Antibody recognition of a nuclear transport factor 2 family protein

A lone tryptophan marks this site on a nuclear transport factor 2 family protein from Sphingobacteriaceae. Tyrosines, glutamines and acidic residues make up much of the remaining surface.

Target: MKLNLLRFVFLSCLSMLTLTAQAQKIDKEFRSFYKGLQRNIETDRVEAITNIVHFPLQTIYWVDELNNLSEEEKRDGLLESEDFDRYRSVIFNEDVKRIIPRRQVEQVQQIDIESSGDYYKKLAELIDPGSTLLELYCQYGEYDTVGDNYFAFVFGKVNGEYRILAYYTDTRVKE

Starting antibody Fv: VH: DVQLQESGPSLVKPSQTLSLTCSVTGDSKSAAFWSWIRKFPGNRLEYMGYVTPPGGVNYNPSLKSRISITRDTSKNQYYLDLNSVTTEDTATYYCANGISPYWGQGTLVTVSA VL: DIVLTQSPATLSVTPGNSVSLSCRASQSVGERLHWYQQKSHESPRLLIKFASYLASGIPSRFSGSGSGTDFTLSINSVETEDFGMYFCQQHVVPPYTFGGGTKLEIK

Predicted complex (target, then binder):
Amino acid sequence: MKLNLLRFVFLSCLSMLTLTAQAQKIDKEFRSFYKGLQRNIETDRVEAITNIVHFPLQTIYWVDELNNLSEEEKRDGLLESEDFDRYRSVIFNEDVKRIIPRRQVEQVQQIDIESSGDYYKKLAELIDPGSTLLELYCQYGEYDTVGDNYFAFVFGKVNGEYRILAYYTDTRVKE
Amino acid sequence: DVQLQESGPSLVKPSQTLSLTCSVTGDSKSAAFWSWIRKFPGNRLEYMGYVTPPGGVNYNPSLKSRISITRDTSKNQYYLDLNSVTTEDTATYYCANGISPYWGQGTLVTVSA
Amino acid sequence: DIVLTQSPATLSVTPGNSVSLSCRASQSVGERLHWYQQKSHESPRLLIKFASYLASGIPSRFSGSGSGTDFTLSINSVETEDFGMYFCQQHVVPPYTFGGGTKLEIK
């Protein structure tokens, strides 16, 4: 009885710790980072936004062209800091400025890197050991439209600080 | 217009893997996430999971040990694998695109010996 | 998981009368709640998106209201083609769960 009770308690504790770790995907540091991002987007704080972007920023377009991209095209999808000013308004466009300030942090999802494709596995090489990737995927539509649009931002901790690592939508940033 | 069609076996034996394909035609540029949903006898709907355009997945925790959702964008096809099925997995299976009027017709899969 | 509780489970109505269907969430879903209609042997049909926005091609006798945890689908002057199942779905936290449904049937 005592030995069986100890085994049961241990298994229950391990199960609870596992569930707690998986359920606690958004830490306080990210919540603070996300609030800052929302404020800076809402108030169009260009320098503050630029300072939280990881360079090169991943902007590779995937829809319908993933299987045809050359290595050169994949490299062209990486946005360097020198080019960011030119393309910033393509990324932080009117839809992003309208949507992100109102998007609750609970809609940011932790990426299960092990179960995900190579796109996320490559991004995971950038982040601090023991940390994870977070994604804000925003599907949105207008009242009178049939179809929906989307964009996504991928975040991760790099050298102890959260950064924007990637942006994707259904069109290329660099044409 | 987007059209979705599920295909695969209508009968699967217990302990086997249920494998379904969702074939998509029409406006494939609507690249929202792709979901699998099932409807049990008695009209209960269960959201099974989704895959995003770059291949990120999210699975219902009740199925996580048994489910795999994958894609082949060159064929515009989305796949569901559900391992180790039992009679409780008997349901009509649907694929769907995001928050959308675009649902497949559904395919009934019966799990029985 | 967010649990959506629909009530009533069955609603009998005479065509021409108006009805309201309820969906309650176990925690706030903001406005990210959608309504579907499903008739026998058919796929679900999107009626209302984001709590209150009528989907394309849906008759204006359908409307939705609510936010947070309490949501209502209203059908003014029910027509014979409206009988069937009605489901709500939340789209804020995966898994994107559905309610248990309300069956709308002829009285």

All structures and binding outcomes here are computed estimates, and none has been measured. Binder residues are labelled VH or VL and numbered sequentially along each chain; unlabelled residues belong to the target. Each mutant is made from, and compared with, the best design so far, called the template.

1. A change is made in CDR-H2: VH G55D. The predicted outcome for binding is essentially no change. Glycine and aspartate make the same backbone hydrogen bond with G117, a contact that needs no side chain. The template keeps glycine.

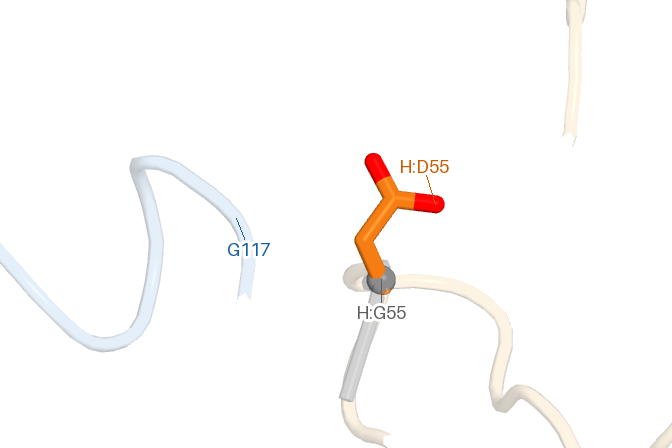
VH G55D beside target G117, with the old side chain gray, the new one orange and target residues blue. Here and below, any dashes link polar atoms that lie close in one sampled model; the discussion ignores those that don't recur across predictions.

2. For VH G98N with VL V92L, predicted binding moves upward. In CDR-H3, asparagine only grazes Q139, as glycine does. In CDR-L3, leucine rests against Q107, as valine does. Such similar contacts leave the gain unexplained. Both mutations enter the template.

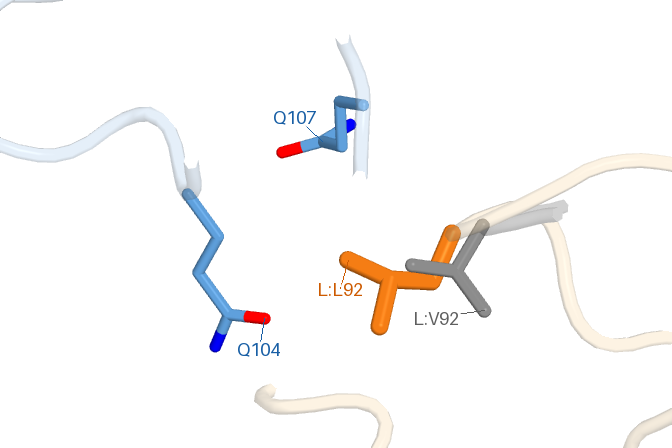
VL V92L with target Q104 and Q107.

3. Under VH T52M and VL Y53H, modelled affinity goes down. The CDR-H2 threonine hydrogen-bonds to Y120, whereas methionine has no hydroxyl and lies against E135 instead. In CDR-L2, histidine preserves the packing with Y143. The lost bond is a plausible cause, though neither mutation is tested alone. The template stands.

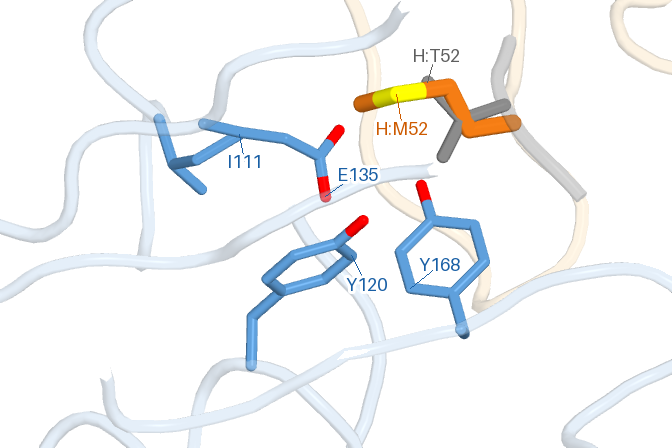
VH T52M with target Y120, E135 and Y168.

4. This mutant combines VH P53V and VH S100F, and the predicted result is a decline. Valine still meets W62 from CDR-H2. In CDR-H3, a serine that brushes V146 becomes a phenylalanine against Q139. The pose shifts, perhaps to accommodate the large ring or a loop freed of proline's constraint. Neither mutation is kept.

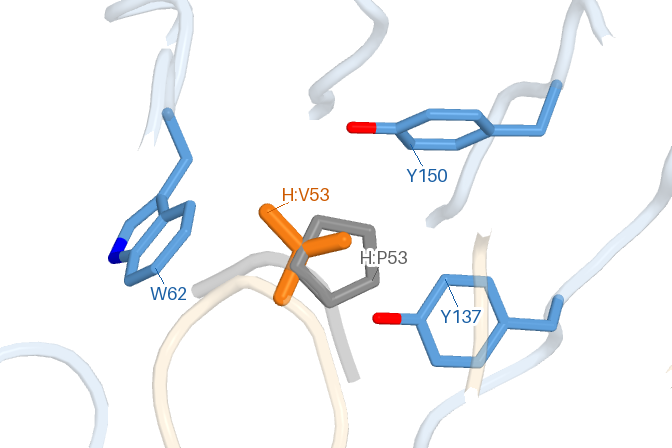
VH P53V with target W62, Y137 and Y150.

5. With VH A32G and VL R32Y, the direction of computed binding is upward. The CDR-L1 arginine sits near R103, like charge against like. Tyrosine instead hydrogen-bonds to R103 and packs against both it and Q107. In CDR-H1, glycine gives up most of alanine's contact with Y150. Elsewhere, VL K49 gains a salt bridge to D148 and VL S56 meets T145. Relief of repulsion probably contributes, though the mutations are not separated. Both join the template.

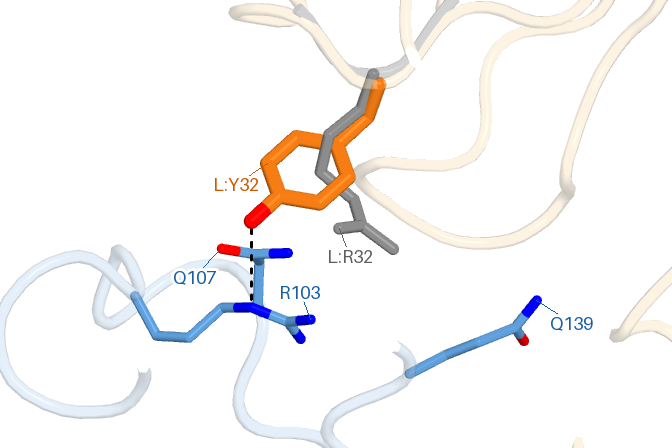
VL R32Y with target R103 and Q107.

6. Under VH S100P and VL S56R, predicted affinity holds steady. Proline loses serine's faint contact with G147. In CDR-L2, serine lies along D144, T145 and V146, while arginine retains only V146. The bridge from VL K49 to D148 also disappears, suggesting that these contacts are dispensable. The template is unchanged.

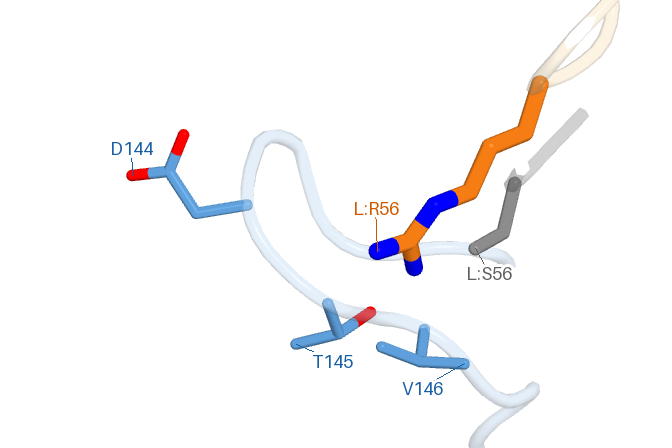
VL S56R with target D144, T145 and V146.

7. The mutations are VH F33R and VH P101K, and the modelled outcome is an improvement. In CDR-H1, arginine keeps phenylalanine's packing against Y137 and adds a backbone hydrogen bond to it. In CDR-H3, lysine meets V146 as proline does. The pose shifts, and the VL K49 bridge to D148 and VL S56 contact with T145 are lost. Positive charge may suit this acidic surface, but neither mutation can be credited alone. Both are carried forward.

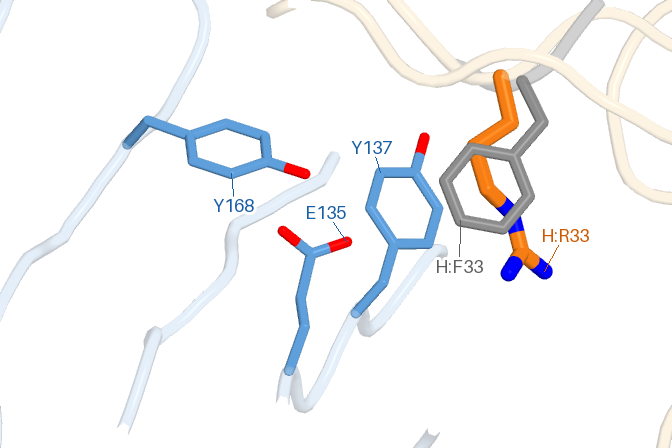
VH F33R with target E135 and Y137.

8. For VH K29E with VH P53K, predicted binding turns sharply downward. Proline nestles against W62, Y150 and Y168; lysine abandons all three for a salt bridge with D170. The CDR-H1 glutamate, like the lysine it replaces, only skims D170, but now with the same charge. Framework VH T73 loses D64, while VH R33 gains a bridge to E135. Lost aromatic packing and repulsion could both contribute. The template stays.

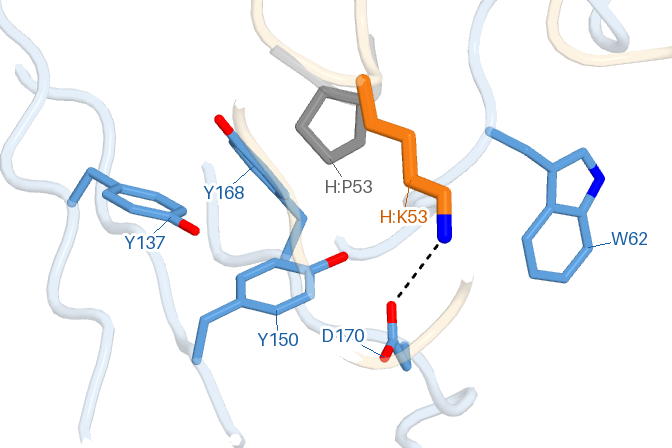
VH P53K with target W62, Y150, Y168 and D170.

9. Under VH G32D and VH V57L, computed affinity falls steeply. Glycine lies lightly against Y137, Q139 and Y150, and aspartate skims only the first two. In CDR-H2, leucine keeps valine's contact with S115. Hydrogen bonds from VH G55 to G117 and VH T73 to D64 vanish, hinting that added bulk or charge unseats VH. The mutant is set aside.

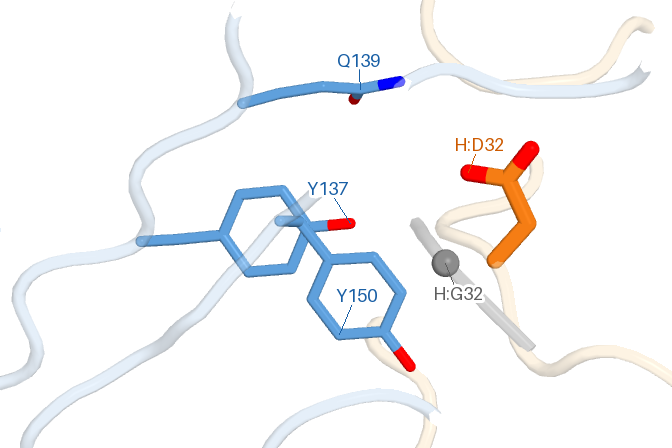
VH G32D with target Y137, Q139 and Y150.

10. A single change is made: VH N98R. Predicted binding is about the same. In the current template, asparagine packs against and hydrogen-bonds to Q139. Arginine trades this for packing and a salt bridge with D148, which VH K101 also engages. The exchange appears even, and asparagine remains.

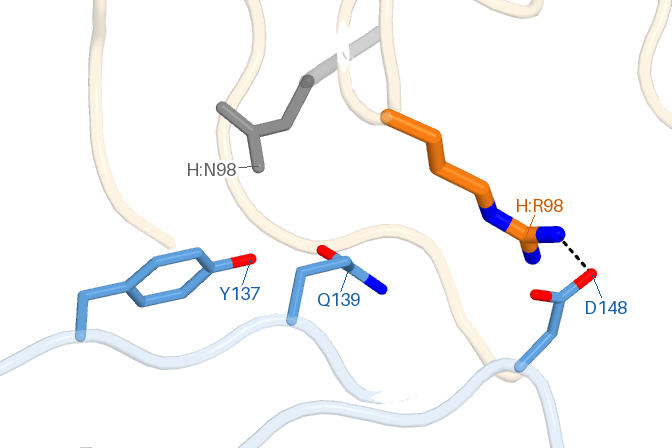
VH N98R with target Q139 and D148.

11. With VH P53Y and VL L92Q, the modelled trend is strongly downward. Tyrosine leaves proline's three aromatic partners for V63. Glutamine replaces leucine's packing on Q107 with hydrogen bonds to Q104 and Q107, while VL V93 loses E106. VH R33 loses its backbone bond to Y137 but gains a bridge to E135. The new polar contacts apparently cannot repay the losses. Neither mutation is adopted.

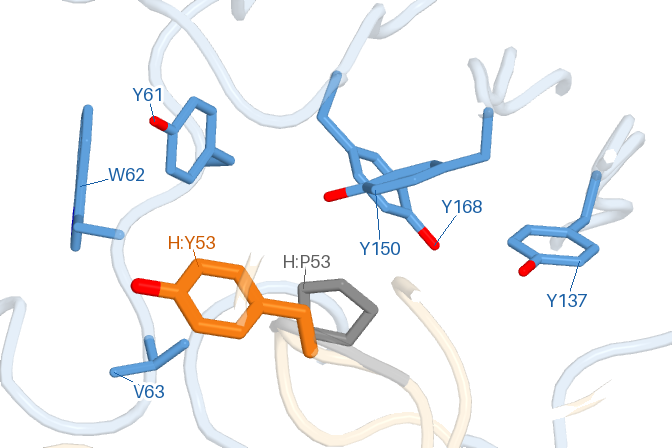
VH P53Y with target W62, V63, Y150 and Y168.

12. Under VH P53M and VL G30Q, expected affinity goes down. Methionine makes only glancing contact with V63 and Y150. In CDR-L1, where glycine has no stable partner, glutamine packs against Q104 and hydrogen-bonds to E106, though VL L92 loses Q107. Losing proline's aromatic contacts again seems the likelier cost. The template is retained.

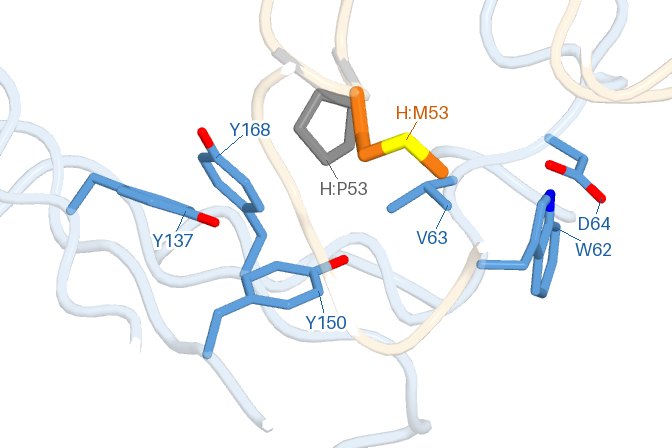
VH P53M with target W62, V63, Y150 and Y168.

13. VH P53L is introduced alone, and the predicted outcome is a decline. Leucine settles against V63 rather than W62, Y150 and Y168. VH R33 again exchanges its backbone bond to Y137 for a bridge to E135. Here the loss traces to one position: hydrophobicity appears insufficient without proline's compact, rigid ring. Proline stays.

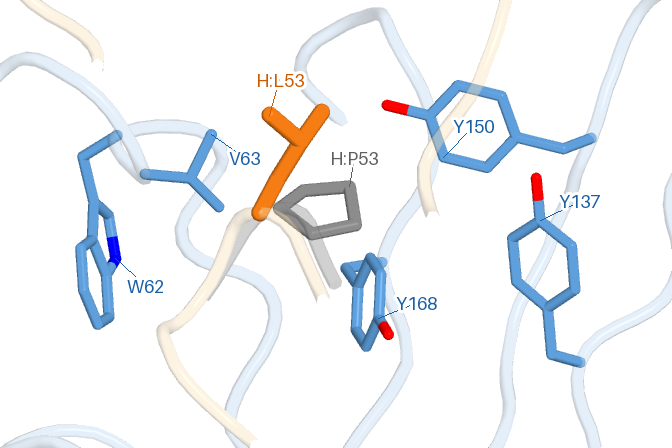
VH P53L with target W62, V63, Y150 and Y168.

14. For VH R33Y with VL Y32S, computed binding heads far downward. The new VH tyrosine packs against Y137 and hydrogen-bonds to E135, but lacks arginine's charge and its backbone bond to Y137. Serine, much shorter than the VL tyrosine it replaces, loses the bonds to R103 and Q107 and scarcely reaches Q107. Either loss could matter, and the template stands.

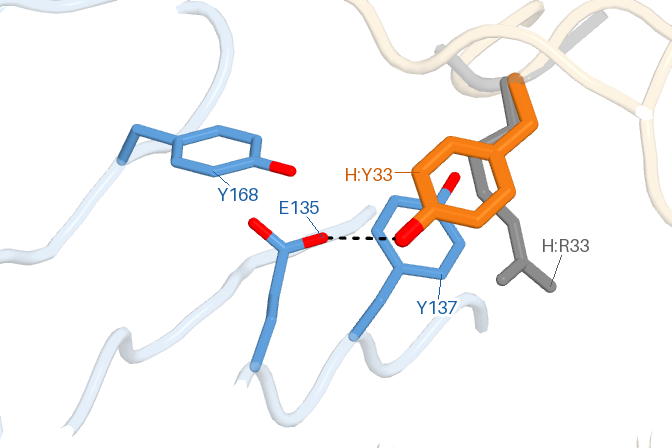
VH R33Y with target E135 and Y137.

15. Under VH I99D, predicted affinity goes up. In CDR-H3, isoleucine contacts Q139 and V146, while aspartate keeps only Q139. However, VH K101 gains packing with G147 and a salt bridge to D148, and VL H34 reaches V146, although VH T73 loses its bond to D64. The benefit seems indirect, with a smaller polar residue letting its neighbors settle against this target loop. Aspartate enters the template.

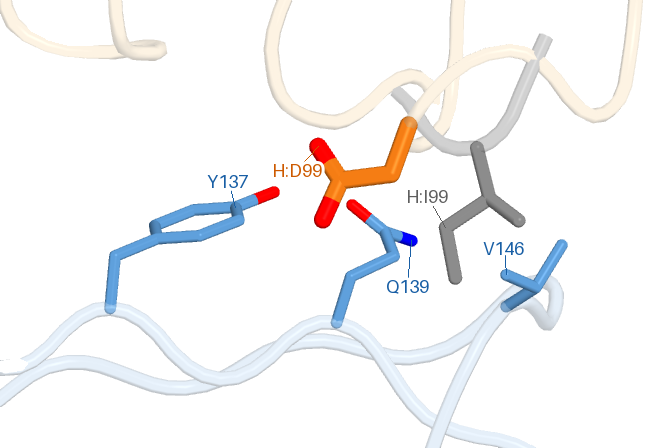
VH I99D with target Q139 and V146.

16. The binder receives VH G32R and VH N58T, and the modelled outcome is a large decline. Arginine presses against Y150, which glycine only brushes, and threonine loses asparagine's slight contact with Q109. VH P53 parts from W62, VH V57 from S116 and VH K101 from G147. Crowding at VH 32 would fit both this and the aspartate mutant, though each carries a second mutation. The template is kept.

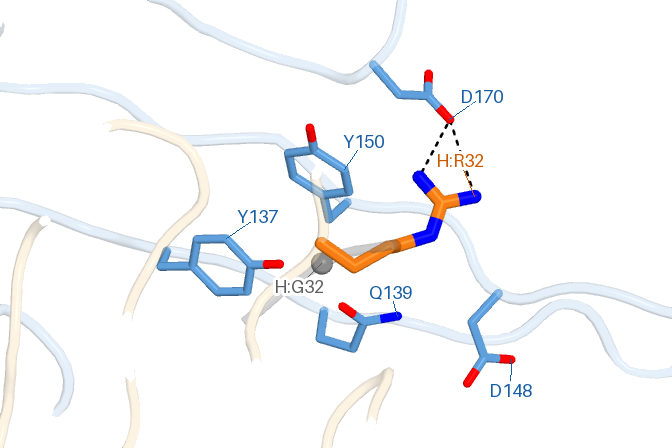
VH G32R with target Y137, Q139 and Y150.

17. With VH A31V and VL Y53F, predicted binding moves neither way. In CDR-H1, alanine grazes W62 and Y150, and valine only Y150. VH T73 slips from D64. Phenylalanine packs against Y143 as tyrosine does, suggesting that the hydroxyl is unnecessary. The template does not change.

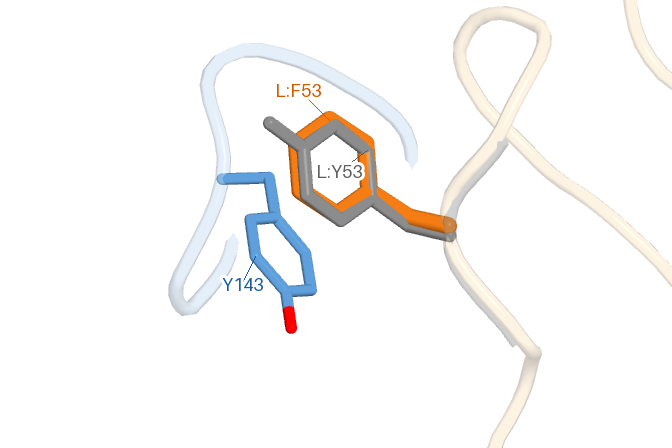
VL Y53F with target Y143.

The best design is mutant 15, which carries VH A32G, F33R, G98N, I99D and P101K with VL R32Y and V92L. Its predicted binding is far better than the starting design's, and its interface is modelled with confidence.

Final design: VH: DVQLQESGPSLVKPSQTLSLTCSVTGDSKSAGRWSWIRKFPGNRLEYMGYVTPPGGVNYNPSLKSRISITRDTSKNQYYLDLNSVTTEDTATYYCANNDSKYWGQGTLVTVSA VL: DIVLTQSPATLSVTPGNSVSLSCRASQSVGEYLHWYQQKSHESPRLLIKFASYLASGIPSRFSGSGSGTDFTLSINSVETEDFGMYFCQQHLVPPYTFGGGTKLEIK

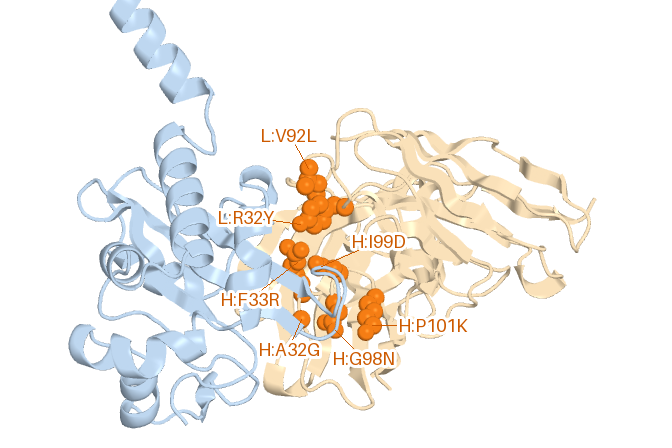
The final complex, with the target pale blue, the binder pale orange and side chains that differ from the start as orange spheres.

The predictions favor a compact CDR-H2 against the target's aromatic cluster: VH P53 on W62, Y150 and Y168, VH P54 beside it, and the VH T52 hydroxyl bonded to Y120. In CDR-H1 they favor glycine at VH 32 and arginine at VH 33 along Y137. In CDR-H3 they favor polar residues facing Q139, notably VH D99, with VH K101 paired with D148. On the light chain they favor VL Y32 against R103 and Q107, VL L92 on Q107, and tyrosine or phenylalanine at VL 53 on Y143. Several of these preferences rest on paired mutations.

The predictions argue against replacing VH P53 and, less certainly, against bulk or charge at VH 32 and a positive or very short side chain at VL 32. They give no reason to trade close aromatic packing for extra hydrogen bonds or salt bridges.